The target was a bacterial putative pre-16S rRNA nuclease, with this sequence: MKRILCLDVGTKRIGVAISDPFGWTAQGLETIARQNAAKDFGKIADLCHSYEVEHVIVGIPLNQEGEVGKEANKINRFQKKLQVFFEEKKMPLLVEGWDERYSTAEAEERLIEMDVSRAKRRKVIDKMAAVIILESYLREHS

The starting binder was a nanobody, numbered here sequentially along its chain: QVQLVETGGGLVQPGGSLRLSCTASGFSFSNRYMTWYRQAPGKQRELVAVIKPISGETNYTDSVRGRFTISRDNTKNMVYLQMNSLKPEDTAVYYCNVDGALSWGQGTQVTVSS

The two are predicted to dock like this:
């Protein structure tokens, strides 16, 4: 199985996680400090090349009713622009949205269980959220 | 806080054997997937083996299948990698990790020298 890259897209940062080649586990990869669309997408494309990624998951923050709100609309636009960017670069990557309604709360809970300080949690929460989104995806497709 | 410490690396001749150990602390070990990865100089870190927490089911990258065996001891919070029929291509720093990890430890060097 090819690697799956997962993005937790925020206003200032993008948390990035990656699967193992069997799709059994998720690992935190990095946090991208957002600059502008061209630079952000370029960094994502570089990661996809480096890890031979053929599938990108973007976490979609649906509301508790499973509906698209304002934050989910922003992320849907990001996903669409990323797909266009890949097409323009002739990168045949699948970009897919995935329900992540509870990923940030779960990320915080997991970091607390791992005894990560409040200060450090703020630095890695986006990366952990991406891990949780990817874990959810892998469990559904196992 | 999650800590994973790899030991057991060393210099070995081709065809030899080596057993790596990984001591885990700071998380609920028995319900987590555990992995071994390796990184050769100038190469990207690659998966070697993975073991499920409950069933104990394992999987291996093709280049090591039949030669390497991952195992775990939940009573000691340990993961092992038994490496047999070692080849120069197995030369790398070996890392263990837990699923959902955000970072890597220092690893343990394995050198297979002809």
């Amino acid at each position: 199985m090819k690697r799956i890259l997962c993005l937790d897209v925020g206003t200032k940062r993008i948390g990035v996680a990656i699967s193992d080649p069997f799709g059994w586990t998720a690992q935190g990869l990095e946090t991208i400090a957002r600059q502008n669309a061209a630079k952000d997408f370029g960094k994502i494309a570089d990661l996809c090349h480096s890890y031979e990624v053929e599938h990108v998951i973007v976490g979609i923050p649906l509301n508790q009713e499973g509906e698209v709100g304002k934050e989910a609309n922003k992320i849907n636009r990001f996903q669409k622009k990323l797909q266009v960017f890949f097409e323009e670069k002739k990168m045949p990557l699948l970009v897919e949205g995935w329900d992540e309604r509870y990923s940030t709360a779960e990320a915080e809970e997991r970091l607390i269980e791992m005894d990560v300080s409040r200060a450090k949690r703020r630095k890695v929460i986006d990366k952990m959220a991406a891990v949780i989104i990817l874990e959810s995806y892998l469990r559904e497709h196992s | 806080q999650v800590q994973l410490v790899e030991t057991g690396g060393g210099l070995v001749q081709p065809g030899g054997s080596l057993r790596l150990s990984c001591t885990a602390s700071g998380f609920s070990f028995s319900n987590r997937y555990m992995t071994w990865y390796r990184q050769a100089p100038g190469k990207q870190r690659e998966l070697v083996a993975v073991i499920k927490p409950i069933s104990g089911e394992t999987n291996y990258t093709d280049s090591v299948r039949g030669r390497f065996t991952i195992s775990r001891d939940n009573t000691k919070n340990m993961v092992y990698l038994q490496m047999n029929s070692l080849k120069p291509e197995d030369t790398a720093v070996y890392y263990c990790n837990v699923d959902g990890a955000l970072s890597w430890g220092q690893g343990t060097q394995v050198t297979v020298s002809s």

All structures and effects on binding were computed with a model, and none was measured.

The first design made the replacements N97Q and A101S in the binder's CDR3, and predicted binding was weaker. Q97 only grazed the target's Q27, as N97 had, and S101 kept the backbone hydrogen bond that A101 had made with the target's G28. These contacts did not explain the decline, and the starting sequence remained the current lead.

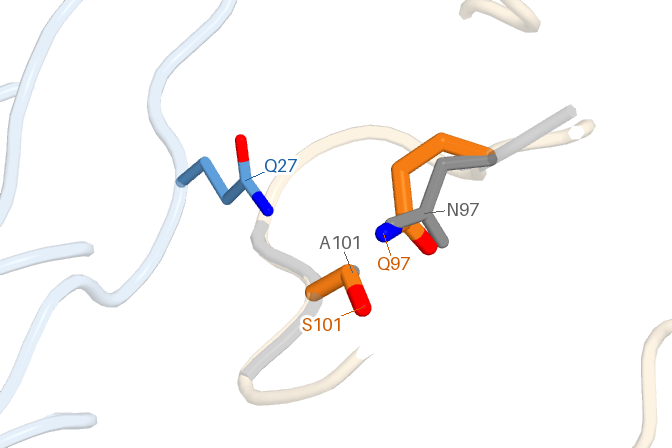
Binder replacements A101S and N97Q near target Q27, with old side chains in gray, new ones in orange and target residues in blue. Here and below, any dashes link polar atoms that lie close in one sampled model; the discussion ignores those that don't recur across predictions.

D99V with L102T was predicted to diminish binding sharply, and the model could not place this binder reliably. In the current lead, D99 rested against target T25, close to the like-charged E135. L102 packed against V124, K127 and M128 on a target helix and made a backbone hydrogen bond to K127. A shorter, more polar threonine may have covered that patch poorly, though valine could also have been responsible.

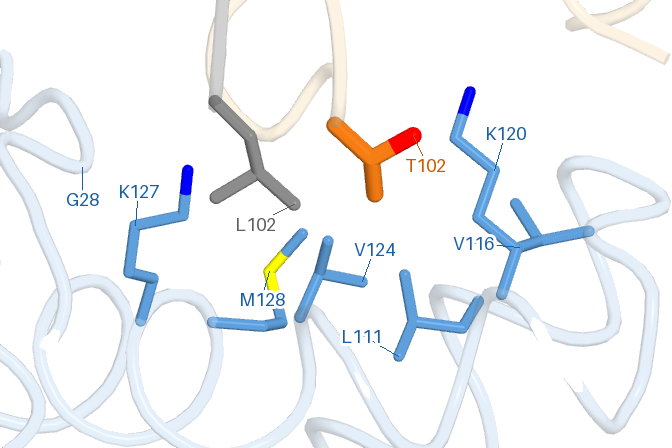
L102T among target residues V124, K127 and M128.

For N97E and G100R, predicted affinity was much lower, with no dependable pose. The binder's G100 had paired its backbone with A26 on a target strand, beside N97's light contact with target Q27. Glycine needs little room and allows unusual backbone angles, so a long arginine might have disturbed that pairing.

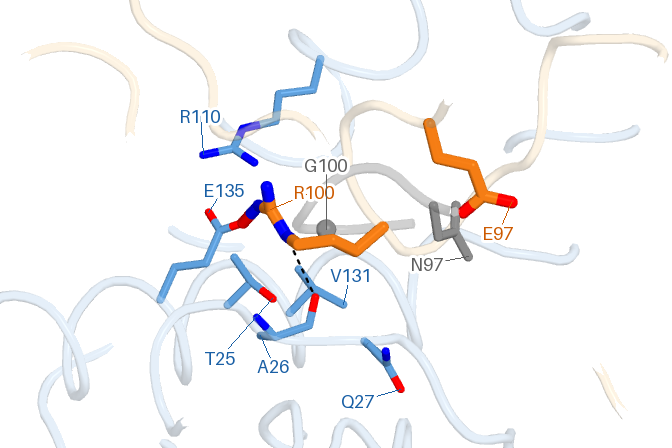
G100R and N97E near target A26, Q27 and E135.

Combining V50R in CDR2 with V98L in CDR3 was expected to hurt badly and left the binding mode uncertain. V50 had lain against W24 in a target loop, whereas V98 had no persistent contact. Arginine plausibly brought too much length and charge to a spot where a compact side chain met the tryptophan.

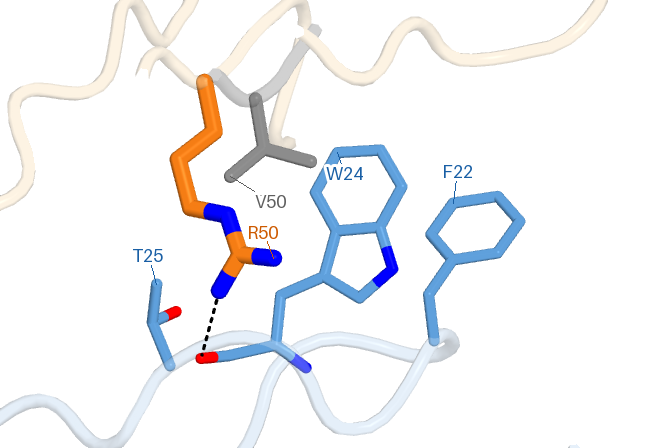
V50R beside target F22, W24 and T25.

The next design carried R32M and E57K, and its predicted binding was far weaker, without a trustworthy complex. The binder's R32 had sat near the target's R110, and its E57 had packed against target W24. Removing a possible repulsion between the arginines was evidently not enough, at least alongside a charge reversal at position 57.

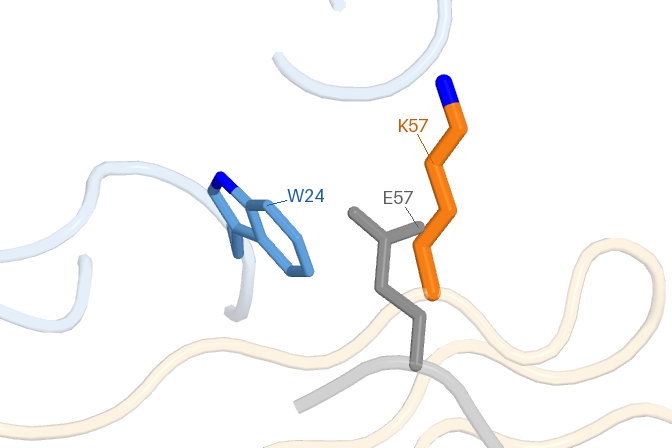
E57K beside target W24.

N59L and A101R together were predicted to diminish binding greatly, and no convincing pose emerged. N59 had lain against the target's F22 and W24, while A101 had bonded through its backbone to target G28. Leucine would ordinarily suit aromatic neighbors, so either its shape fitted poorly or the bulky arginine upset the strand contact.

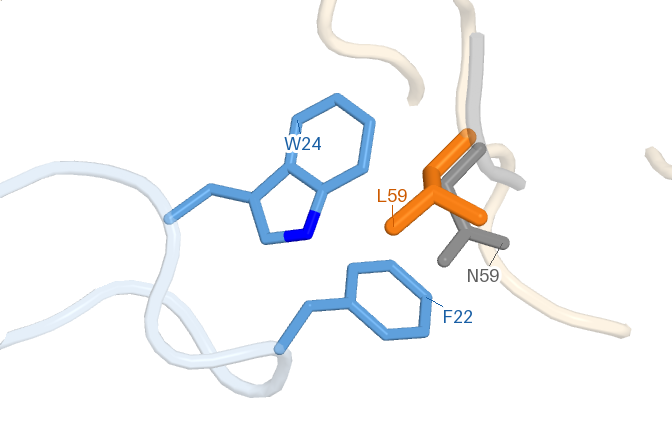
N59L next to target F22 and W24.

With N97D and L102I, predicted affinity was much lower. D97 no longer held any contact with the target, and I102 packed only against target M128, where leucine had also reached V124 and K127. The binder's Y37 picked up target Q27, but the backbone bond from A101 to target G28 disappeared. Isoleucine branches closer to the backbone than leucine, which suggested that shape mattered here as well as hydrophobicity.

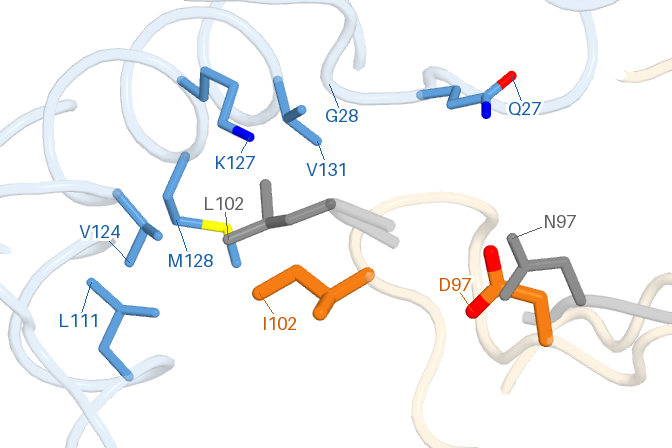
L102I and N97D near target Q27, G28, V124, K127 and M128.

Pairing N97D with L102F was also expected to hurt severely, this time with no reliable placement. A rigid ring may have been too large for the space leucine occupied against target V124, K127 and M128. Both designs shared D97, however, so the new charge near target Q27 was an equally possible cause.

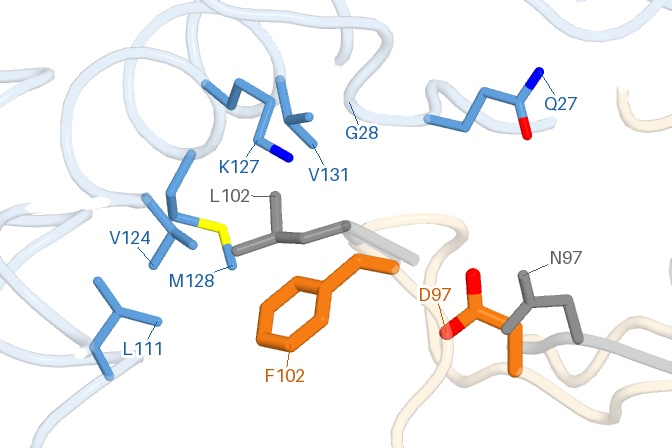
L102F and N97D near target Q27, V124, K127 and M128.

Predicted binding was far weaker for G100R with L102A, and the model did not settle on a complex. Alanine removed most of the side chain that had met the target helix, and arginine again replaced the glycine bonded to target A26. Either could have loosened CDR3.

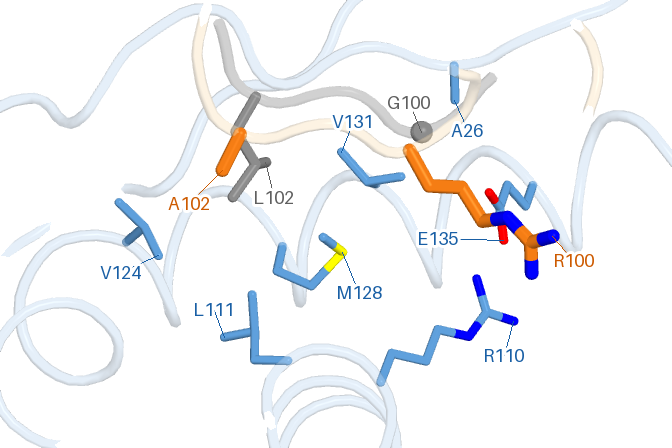
G100R and L102A near target A26, V124, M128 and E135.

In CDR2, V50I and T58L gave lower predicted affinity. I50 kept valine's contact with target W24 and also reached F22, while L58 brushed W24 as lightly as threonine had. The binder's L47 meanwhile lost its packing on target D20. The added bulk may have shifted the binder against this loop.

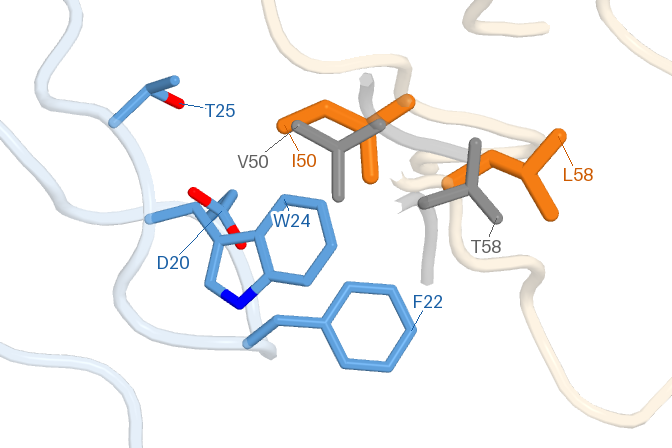
V50I and T58L beside target D20, F22 and W24.

T58I with G100F was predicted to diminish binding heavily and yielded no credible pose. T58 had been at the fringe of target W24, whereas G100 bonded directly to target A26. As with arginine, a large side chain at position 100 seemed the likelier problem, though it was not tested alone.

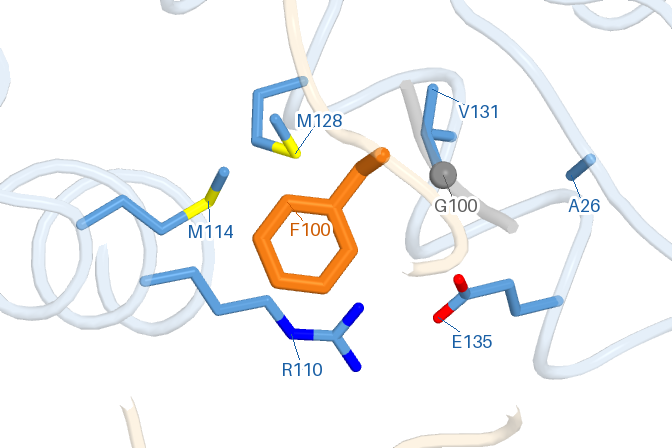
G100F near target A26, M128, V131 and E135.

A design with K52S and E57Y had much weaker predicted binding, and its position on the target was unresolved. Both original side chains had packed against target W24. Lysine and glutamate can lay their methylene groups along an indole ring while their charges stay in water, an arrangement that a short serine and a stiff tyrosine may not have reproduced.

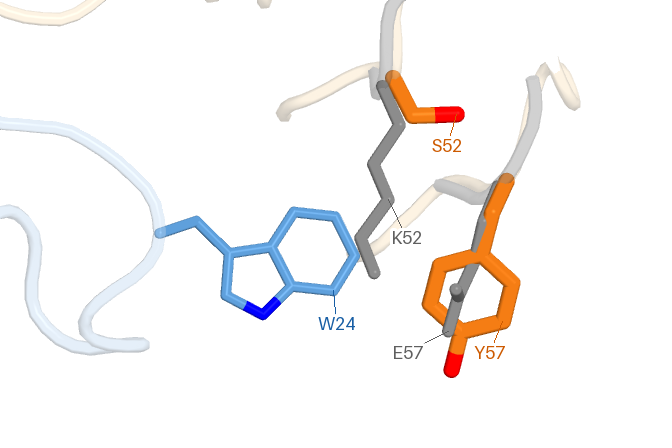
E57Y and K52S near target W24, with the variant laid onto the earlier design's pose.

D99S plus A101P was expected to hurt. S99 made no lasting contact, whereas aspartate had packed against target T25, and P101 merely skimmed target G28, where alanine had made a backbone hydrogen bond. Proline has no amide hydrogen to donate and restricts the chain, which could explain the missing bond.

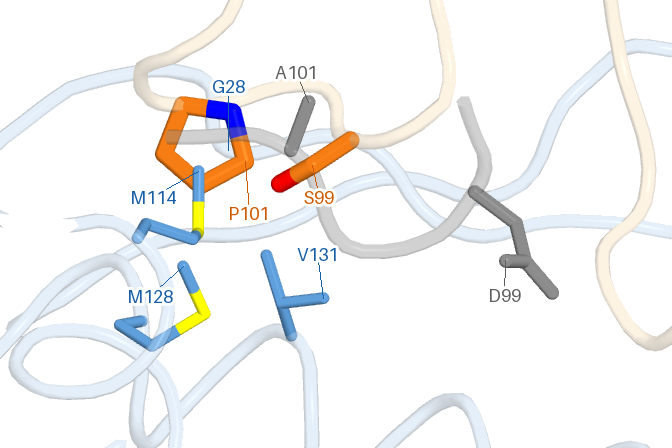
D99S and A101P near target G28, M128 and V131, with the old binder laid onto the new pose.

Predicted affinity was far lower with K52I and N97H, for which the model found no firm arrangement. Isoleucine lacked the reach and flexibility of the lysine that had lain against target W24, and histidine put a ring where asparagine had just touched target Q27. Their effects could not be separated, and the starting sequence was still the current lead.

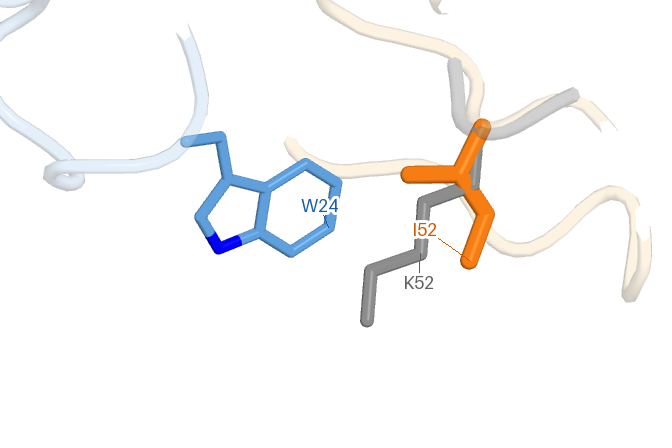
K52I near target W24, with the variant laid onto the earlier design's pose.

Y33G in CDR1 together with D99S was predicted to boost binding, and this design became the current lead. Y33 had packed against target W24 and T25, and glycine kept only a faint contact with T25, against which the binder's T35 now packed. S99 retained aspartate's contact with T25 and added hydrogen bonds to the target's A26 backbone and E135. The backbone of G100 also bonded to E135, although the binder's Q44 and L47 gave up packing on target Y51 and D20, respectively. Removing the acid probably eased repulsion from E135, and losing the tyrosine may have let the loops settle closer. Serine had made no such bonds when paired with P101, so its value appeared to depend on its neighbors.

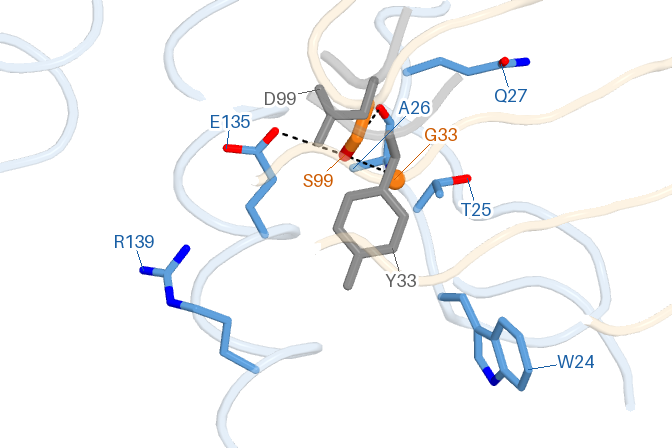
D99S and Y33G near target W24, T25, A26 and E135.

On that background, S30D and A101N gave stronger predicted binding and were carried into the current lead. Binder position 30 had no sustained target contact before or after. N101 preserved alanine's backbone bond with target G28, while S99 lost its bond to target E135. The contacts offered no clear reason for the gain.

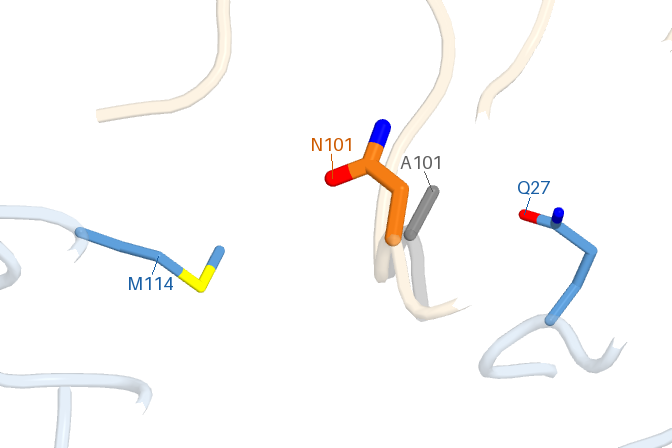
A101N near target Q27 and M114.

R32Q with N59D was expected to hurt substantially and was not kept. In the current lead, R32 formed a salt bridge with target E135 despite lying near R110, and glutamine only grazed E135. D59 still packed against target F22 and W24, and S99 regained its bond to E135. Losing the salt bridge, or placing a charge against the aromatic rings, could have accounted for the drop.

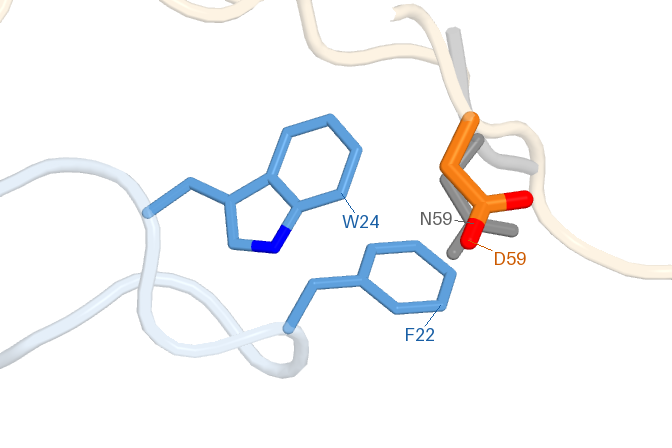
N59D against target F22 and W24.

F29G and T58S were expected to help, and this design took over as the current lead. Neither phenylalanine nor glycine at binder position 29 held a contact with the target, and S58 touched target W24 as lightly as threonine had. Any benefit was presumably indirect, perhaps through the shape of the CDR loops.

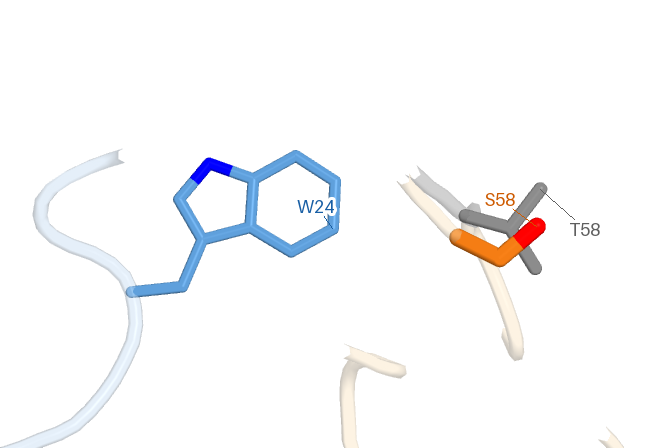
T58S beside target W24.

That design was the best overall, with a confidently modelled interface and far stronger predicted binding than the start. It carried F29G, S30D, Y33G, T58S, D99S and A101N: QVQLVETGGGLVQPGGSLRLSCTASGFSGDNRGMTWYRQAPGKQRELVAVIKPISGESNYTDSVRGRFTISRDNTKNMVYLQMNSLKPEDTAVYYCNVSGNLSWGQGTQVTVSS

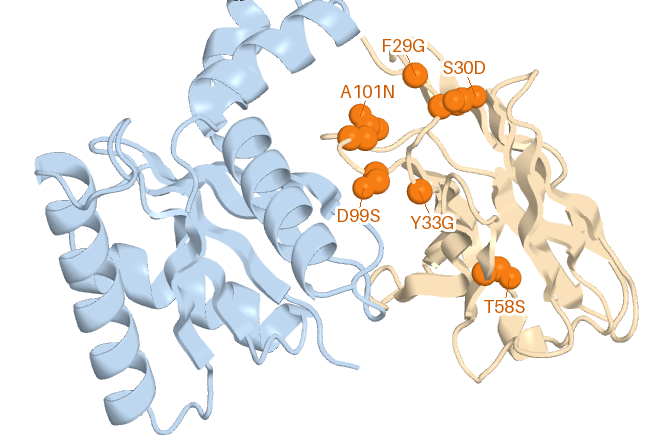
The final complex, with the target in pale blue, the binder in pale orange and side chains that differ from the start as orange spheres.

Because replacements always came in pairs, the preferences at single positions remained inferences. The predictions favored a CDR3 running along the target's A26–G28 strand, with glycine at 100 and a residue at 101 able to pair through its backbone. In the best design, the binder's N97 and N101 also hydrogen-bonded to target Q27, and its W104 packed there. A small, neutral serine at 99 met target T25 and A26, alongside glycine at 33 and T35. Leucine was favored at 102 for the helical patch of V124, K127 and M128.

On the target's P21–W24 loop, the predictions favored L47 against P21 and F22, with compact V50, long K52 and E57, and neutral N59 around W24. The binder's Q1 and V2 met target M114, and Q1 also reached K120. Arginine at 32 was worth keeping, although its salt bridge was absent from the final model. The changes to avoid, judging by the designs that contained them, were bulk at 100, proline or arginine at 101, larger side chains at 50 or 58, and the substitutes tried for N97, L102 and the side chains at 52, 57 and 59.